The target is Bacteriocin-protection protein.

Target sequence: MKKRKTLDLQTREQWRAWLGQYHDAETEIWLVFHKRHTGRTSIGYNDAVEEALCFGWIDSIIRRLDDDRYARKFTPRKPDSKWSTANRRRYAVLKARGQLAPPGLKRAPTARSGDAPRPSASAVPRYIERALRSSPSAWKYFEQLAPSYRRMYIAWIDSAKRPETKERRLREALGLLAAGRKLGLK

Starting nanobody, numbered sequentially along the chain: QVQLQESGGGLVQPGGSLRLSCAASGDFSSVYGVGWYRQAPGHQRELVAVKFTGYPPYYTESVKGRFTISRDNARKMVYLQMNSLKPEDTAVYYCNAFLVRRSRGSYESYNYWGQGTQVTVSS

This is the structural model for those sequences.
């Protein structure tokens, strides 16, 4: 029986260090998670997925190790694998924050084959849509943008952590859209 | 084994600068990543900056453009240059070092923390 390579971590930075060193040398790794009753610290699942995406990796199956532990398998993402809605969102946020490493940039989501793009208006956060509709000229231009440019505006505004930053970005976006301009480098 | 000791904290006015230092002892050359975290009263410890060997550093959004992490392997030091300090930067700052070492048939992970240094930004 082939021995599984495992990694027992406390922080996402340790996981990022492993990925940075071994993402192109390994074909899989199993992250160990400690069950709640043990009181032991484990990397958070969302944090582990985010760092994996930064290096073009993805999680898959879960396996019980014993009464105290389980593990999740991580592997390189195949070029034509499907992207979940959640992982597309995570990737967009990570890209906007400048957290993607070169291998993660090379494994960007593509337009889903056979899937129609979701209407941008139905996917727009309510606070952003409300603000855009308050400016008819901004709303008109926004609706005319290609879906990718609409998503760039939304991601830039919605990725901000603080409410005051969201408001500043939203105000800037309204001005650019009203002037018929695309979002520049951010 | 790596041991970390921070210094350089203190009281500074808004807009001022501080340079935090973190002296390492032990096998610092094997460390793959270094970082700074901070914890304000009543808040969870948060990442401020991290530098991995072979990759550009990255920073939490609130400090981008103001803070610079650096590492001096010869002196076994990690630094955090903090410019344009704001009251919300007030916290205990922790130096962090970590490595993941390949062992035959497995991996070993290590995570080291200093005791922290206080930074207070107030007029």
């Amino acid at each position: 029986m082939k021995k599984r390579k495992t990694l027992d971590l406390q922080t996402r930075e340790q996981w990022r260090a492993w990925l940075g060193q071994y993402h192109d040398a390994e074909t899989e790794i199993w992250l160990v998670f400690h069950k709640r009753h043990t009181g032991r610290t484990s990397i958070g699942y969302n944090d582990a997925v985010e760092e994996a995406l930064c290096f073009g990796w993805i999680d898959s199956i879960i396996r019980r190790l014993d009464d105290d532990r389980y593990a999740r398998k991580f592997t390189p993402r195949k070029p034509d694998s499907k992207w979940s809605t959640a992982n597309r969102r995570r990737y967009a946020v990570l890209k906007a924050r400048g957290q993607l490493a070169p291998p993660g940039l090379k494994r960007a989501p593509t337009a889903r084959s056979g899937d129609a793009p979701r209407p941008s208006a139905s996917a727009v956060p309510r606070y952003i849509e409300r603000a855009l509709r308050s400016s008819p000229s901004a709303w008109k231009y926004f609706e005319q943008l290609a879906p990718s440019y609409r998503r760039m505006y939304i991601a830039w505004i919605d990725s901000a952590k603080r409410p005051e930053t969201k408001e500043r970005r939203l105000r800037e976006a309204l001005g650019l859209l009203a002037a018929g301009r695309k979002l520049g480098l951010k | 084994q790596v041991q970390l000791q921070e210094s350089g904290g203190g009281l500074v006015q808004p807009g001022g600068s501080l340079r935090l230092s973190c002296a390492a002892s032990g096998d610092f050359s094997s460390v793959y990543g270094v970082g700074w975290y901070r914890q304000a009263p009543g808040h969870q410890r948060e990442l401020v900056a991290v530098k991995f060997t072979g990759y550009p550093p990255y920073y939490t959004e609130s400090v981008k453009g103001r803070f610079t992490i650096s590492r001096d392997n010869a002196r076994k030091m990690v630094y955090l240059q903090m410019n344009s300090l704001k009251p919300e930067d007030t916290a205990v700052y922790y130096c962090n070092a970590f490595l993941v070492r390949r062992s035959r048939g497995s991996y070993e992970s290590y995570n080291y923390w200093g005791q922290g240094t206080q930074v207070t930004v107030s007029s």

All structures and binding effects here are predictions from modelled interfaces, not measurements.

## Design 1: Tyr107Trp/Tyr110Asn

In the binder's CDR3, Tyr107 lies against target Leu7, Trp18, Tyr22, Glu26 and Ile29 and hydrogen-bonds to Glu26, while Tyr110 grazes target Gln14. Before we order Tyr107Trp/Tyr110Asn, does it hurt binding?

Prediction: Yes, binding suffers badly. The variant cannot be placed reliably, perhaps because tryptophan is too bulky for the site. The starting design remains the current lead.

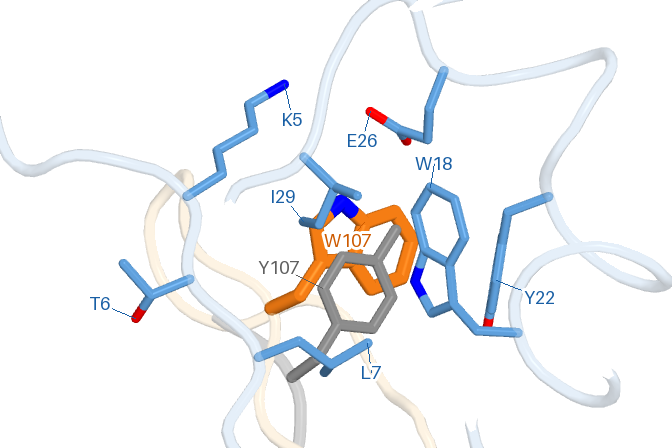
Tyr107Trp, with the old side chain gray, the new one orange, and target residues including Trp18, Tyr22 and Glu26 blue. Dashes in these pictures mark polar contacts in a single prediction; the text follows the consensus of the predictions, so the two can differ.

## Design 2: Tyr32Phe/Tyr55Leu/Tyr58Lys/Val100Pro

CDR1's Tyr32 touches target Ala17 and Gln21. In CDR2, Tyr55 meets target Phe55 and Ala101, and Tyr58 meets target Gln99. CDR3's Val100 rests on target Trp18. Say we make all four replacements: gain, loss, or no real change?

Prediction: Loss. No dependable pose emerges to single out a cause, though proline may distort CDR3.

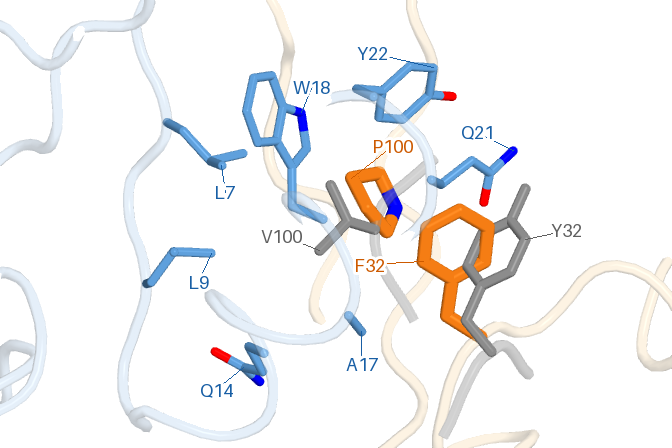
Tyr32Phe/Val100Pro near target Ala17, Trp18 and Gln21.

## Design 3: Gly33Thr/Tyr58Glu

CDR1's Gly33 has no lasting contact, and Tyr58 leans on target Gln99. Which direction does affinity move with Gly33Thr/Tyr58Glu?

Prediction: Sharply upward, and this becomes the current lead. Glu58 forms a salt bridge with target Arg16, and Thr33 brushes target Ala17. The charge pair plausibly helps outweigh the contacts that binder Tyr37 and Phe98 lose with target Glu13, although the replacements are not tested separately.

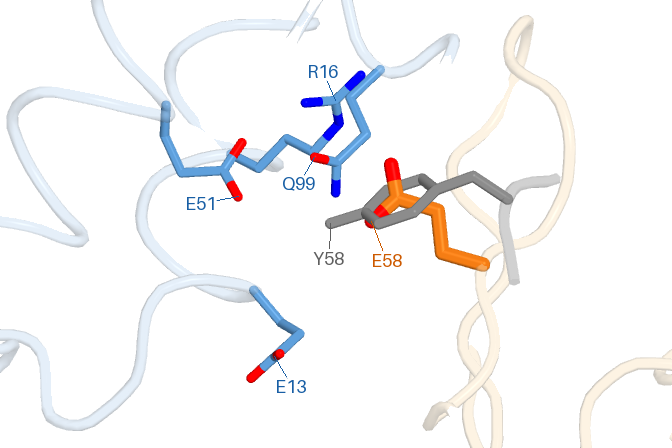
Tyr58Glu near target Arg16, Glu51 and Gln99.

## Design 4: Tyr32Asn/Tyr107Leu

Binder Tyr32 touches target Gln21, and Tyr107 fills the patch around target Trp18. How does Tyr32Asn/Tyr107Leu change affinity?

Prediction: It probably lowers it greatly. The binding geometry is uncertain, but both rings are gone, and leucine's side chain cannot hydrogen-bond to target Glu26.

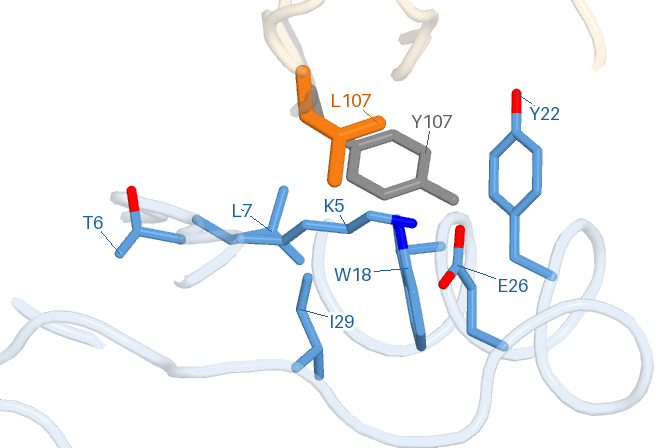
Tyr107Leu laid onto the earlier design's pose, near target Trp18, Tyr22 and Glu26.

## Design 5: Tyr32Arg/Val100Ile/Gly105Asp/Ser109Gln

Binder Tyr32 meets target Gln21, and Val100 touches target Trp18, with backbone hydrogen bonds to Gln21 and Tyr22. CDR3's Gly105 and Ser109 skim target Lys5 and Leu9, respectively. How does this variant fare against the current lead?

Prediction: It fares better, and all four replacements carry forward. Asp105 forms a salt bridge with target Lys3, and Gln109 hydrogen-bonds to the backbone of target Asp8. Arg32 and Ile100 keep most of the old contacts. Elsewhere, binder Tyr55 and Arg102 gain hydrogen bonds to target Gly20 and Tyr22, respectively, and Thr33 settles against target Ala17. Longer side chains reaching new polar partners may explain the gain.

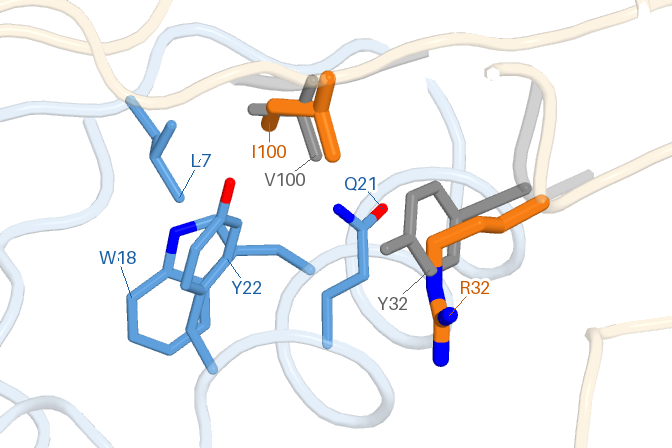
Tyr32Arg/Val100Ile near target Trp18, Gln21 and Tyr22.

## Design 6: Arg32Gln/Phe52Glu/Ile100Ser/Asn111His

CDR2's Phe52 covers Glu13, Arg16 and Ala17 on a target helix. Along that helix, binder Arg32 meets Gln21, binder Ile100 meets Trp18, and CDR3's Asn111 grazes Gln14. Would these four replacements raise or lower binding relative to the current lead?

Prediction: Lower it, most likely by a lot. No reliable pose is found. Glu52 and Ser100 probably give up hydrophobic packing, and Glu52 may repel target Glu13.

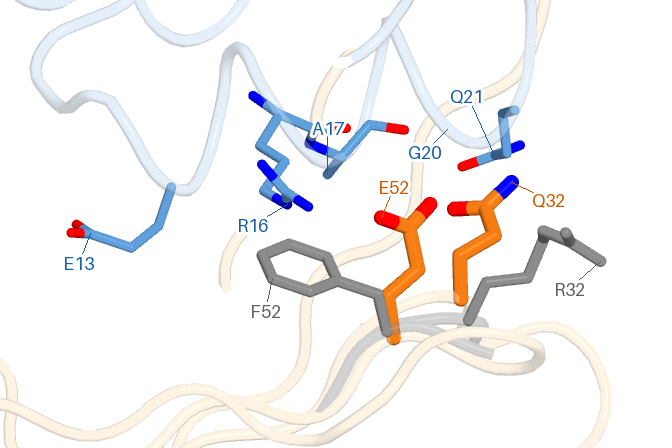
Arg32Gln/Phe52Glu laid onto the earlier design's pose, near target Glu13, Arg16 and Gln21.

## Design 7: Phe52Tyr/Phe98Arg

Binder Phe52 lies on target Glu13, Arg16 and Ala17, and CDR3's Phe98 on target Gln14 and Ala17. Before Phe52Tyr/Phe98Arg goes on the order sheet, does it hurt binding?

Prediction: Yes, severely. Tyr52 loses target Glu13, as does framework Leu47, and Arg98 only skims the helix. Binder Tyr55 trades its bond to target Gly20 for one to His23. This helix face seems to prefer nonpolar cover.

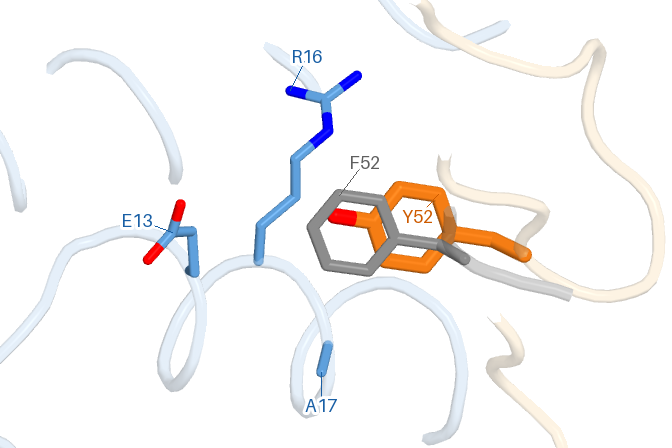
Phe52Tyr beside target Glu13, Arg16 and Ala17.

## Design 8: Glu58Gln/Ile100Thr

Binder Glu58 pairs with target Arg16, though close to the like-charged Glu51, and Ile100 rests on target Trp18. Say we build in Glu58Gln/Ile100Thr: gain, loss, or no real change?

Prediction: A large loss. With no trustworthy pose, we can only infer that removing the salt bridge and shrinking a hydrophobic side chain are costly together.

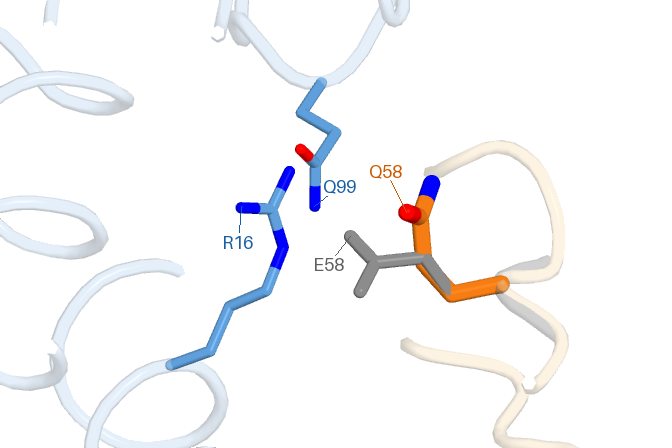
Glu58Gln laid onto the earlier design's pose, near target Arg16 and Gln99.

## Design 9: Thr33Gly/Tyr107Phe

Binder Thr33 touches target Ala17, and Tyr107 hydrogen-bonds to target Glu26 from its seat beside Trp18. Which way does affinity move with Thr33Gly/Tyr107Phe?

Prediction: Steeply downward. The pose is unresolved, but losing threonine's packing and tyrosine's hydroxyl could both contribute.

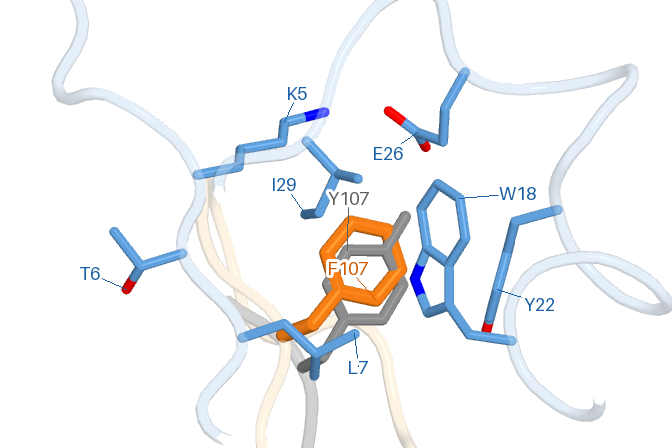
Tyr107Phe near target Trp18, Tyr22 and Glu26.

## Design 10: Tyr55Phe/Arg104Ala

Binder Tyr55 sits against target Gly20, Phe55 and Ala101 and hydrogen-bonds to the Gly20 backbone. CDR3's Arg104 has no consistent partner. How does Tyr55Phe/Arg104Ala change affinity?

Prediction: It probably lowers it. The new ring keeps the packing and adds target Pro102, while Ala104 grazes target Lys5. The missing hydrogen bond is a likely cost.

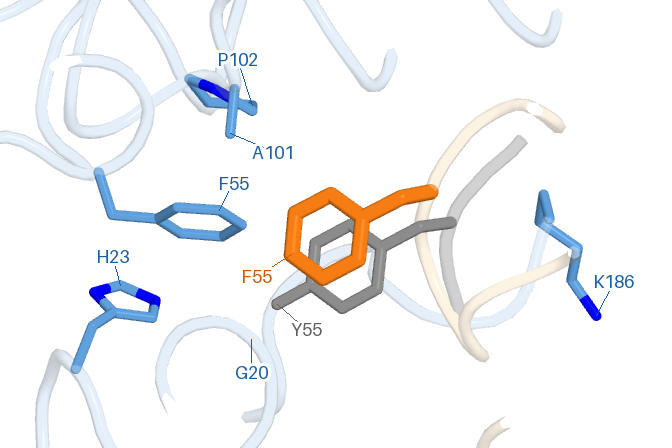
Binder Tyr55Phe near target Gly20, Phe55 and Ala101.

## Design 11: Tyr107Ile/Gln109Phe

Binder Tyr107 nestles among target Leu7, Trp18, Tyr22 and Glu26, and Gln109 bonds to the backbone of target Asp8. Briefly, how does Tyr107Ile/Gln109Phe compare with the current lead?

Prediction: It fares far worse. Its placement is uncertain, but neither new side chain can hydrogen-bond as the old ones do, which may loosen CDR3's hold.

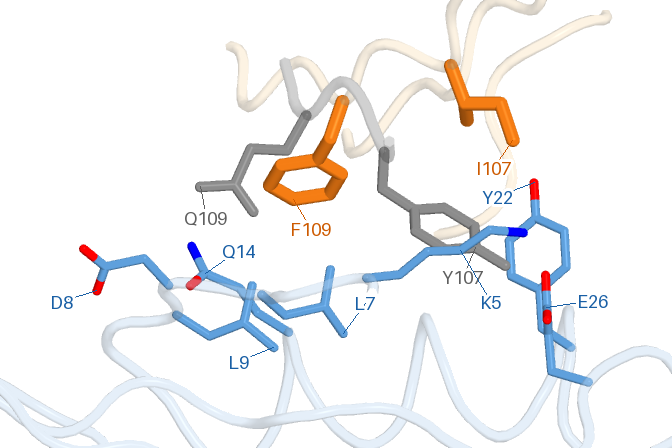
Tyr107Ile/Gln109Phe laid onto the earlier design's pose, near target Leu7, Asp8 and Glu26.

## Design 12: Tyr55His/Arg101Tyr

Binder Tyr55 spans target Gly20, Phe55 and Ala101, while CDR3's Arg101 brushes target Tyr22. Relative to the current lead, should Tyr55His/Arg101Tyr raise or lower binding?

Prediction: Lower it, most likely. His55 retains only target Phe55, and Tyr101 stays as peripheral as the arginine. The smaller histidine ring probably lacks tyrosine's reach.

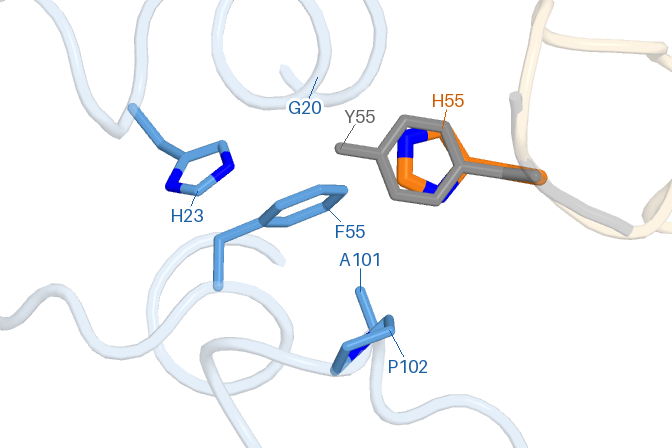
Binder Tyr55His near target Gly20, His23 and Phe55.

## Design 13: Glu58Arg/Ser106Glu

Binder Glu58 forms its salt bridge with target Arg16, near Glu51, and CDR3's Ser106 has no stable contact. Before we order Glu58Arg/Ser106Glu, does it hurt binding?

Prediction: No, it helps, and this becomes the current lead. Arg58 pairs with target Glu51 and still lies against Arg16, despite the like charges of target Arg12 and Arg16. Glu106 adds a salt bridge to target Lys3. Position 58 apparently finds a partner with either charge, so the gain could come from either replacement or both.

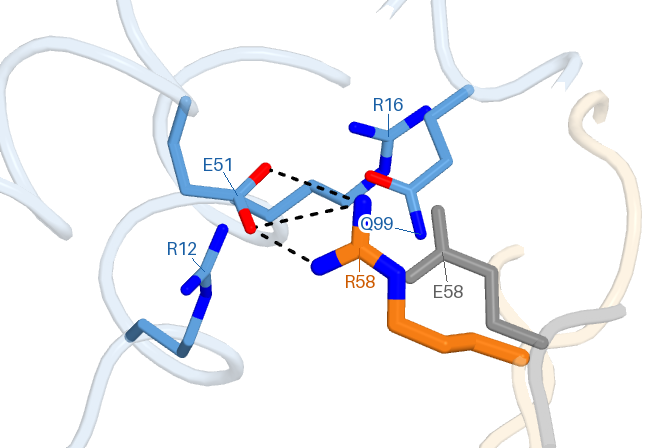
Glu58Arg near target Arg12, Arg16 and Glu51.

## Design 14: Phe98Leu/Tyr107Leu

Binder Phe98 covers target Gln14 and Ala17, and Tyr107 contacts target Leu7, Trp18, Tyr22, Glu26 and Ile29. Say both become leucine: gain, loss, or no real change?

Prediction: A heavy loss. Leu98 loses target Ala17, Leu107 loses target Tyr22 and Glu26, and Gln109 releases target Asp8. Hydrophobicity without the rings' reach seems insufficient.

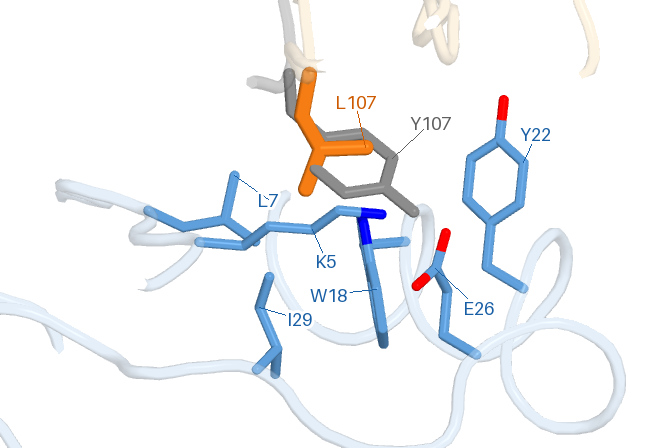
Tyr107Leu among target Leu7, Trp18 and Ile29.

## Design 15: Tyr55His/Tyr107His

Besides packing, binder Tyr55 hydrogen-bonds to target Gly20, and Tyr107 to target Glu26. Which direction does affinity move with histidine at both positions?

Prediction: Far downward. His107 hydrogen-bonds to target Trp18 and Glu26 but loses Ile29. His55 keeps only target Phe55, and Glu106 parts from target Lys3. The bonds at 107 apparently cannot offset these losses.

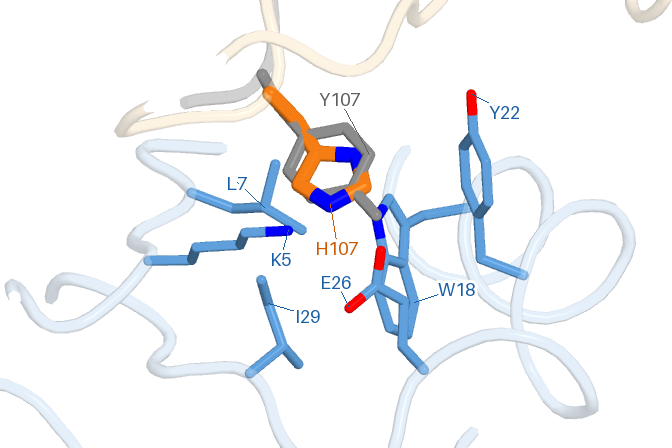
Tyr107His near target Trp18, Glu26 and Ile29.

## Design 16: Arg32His/Phe52Leu/Phe98Leu/Tyr107Phe

Binder Arg32, Phe52 and Phe98 line the target helix from Glu13 to Gln21, and Tyr107 sits beside target Trp18, bonded to Glu26. How do these four replacements change affinity?

Prediction: They probably lower it greatly. His32 hydrogen-bonds to target Gln21, and Leu52 and Phe107 keep their packing partners. However, the pose shifts, Leu98 loses target Ala17, and the hydrogen bonds to target Glu26 and Gly20 disappear, so the cost is probably shared.

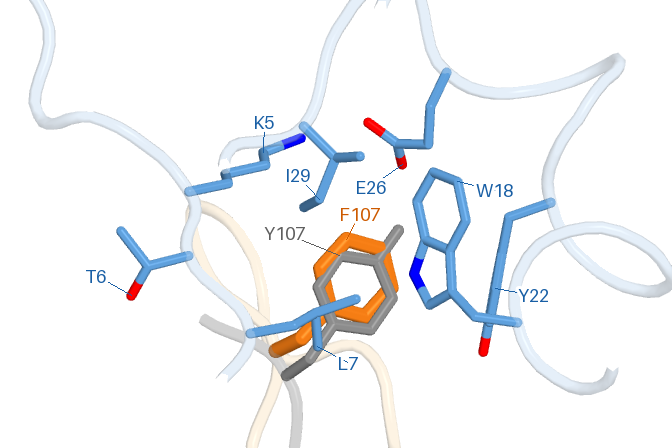
Tyr107Phe among target Leu7, Trp18, Tyr22 and Glu26.

## What the predictions favor

Design 13 is the overall best, predicted to bind far better than the start. It carries Tyr32Arg/Gly33Thr/Tyr58Arg/Val100Ile/Gly105Asp/Ser106Glu/Ser109Gln.

Final sequence: QVQLQESGGGLVQPGGSLRLSCAASGDFSSVRTVGWYRQAPGHQRELVAVKFTGYPPRYTESVKGRFTISRDNARKMVYLQMNSLKPEDTAVYYCNAFLIRRSRDEYEQYNYWGQGTQVTVSS

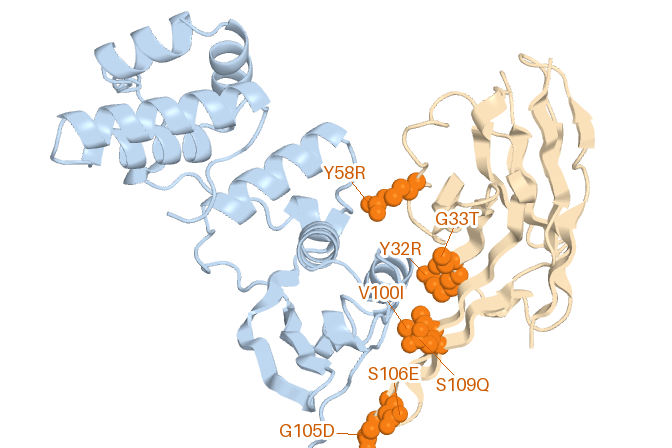
The whole final complex, with the target pale blue, the binder pale orange, and side chains that differ from the start as orange spheres.

Every design combines replacements, so preferences at single positions are inferences. The predictions favor tyrosine at binder position 107, where it both fills the hydrophobic patch around target Trp18 and bonds to Glu26. Every design replacing it fares far worse. Binder Tyr55 similarly combines packing with a bond to the target's Gly20 backbone. Along the target helix, the favored cover is the binder's nonpolar Phe52, Phe98 and Ile100, supported by Thr33.

Around this core, the predictions favor polar side chains with partners in reach: a charge at binder position 58 paired with target Arg16 or Glu51, acidic residues at 105 and 106 near target Lys3, and glutamine at 109 for the backbone of target Asp8. They argue against shrinking the interface rings, removing the hydroxyls at 55 and 107, or making the helix cover more polar.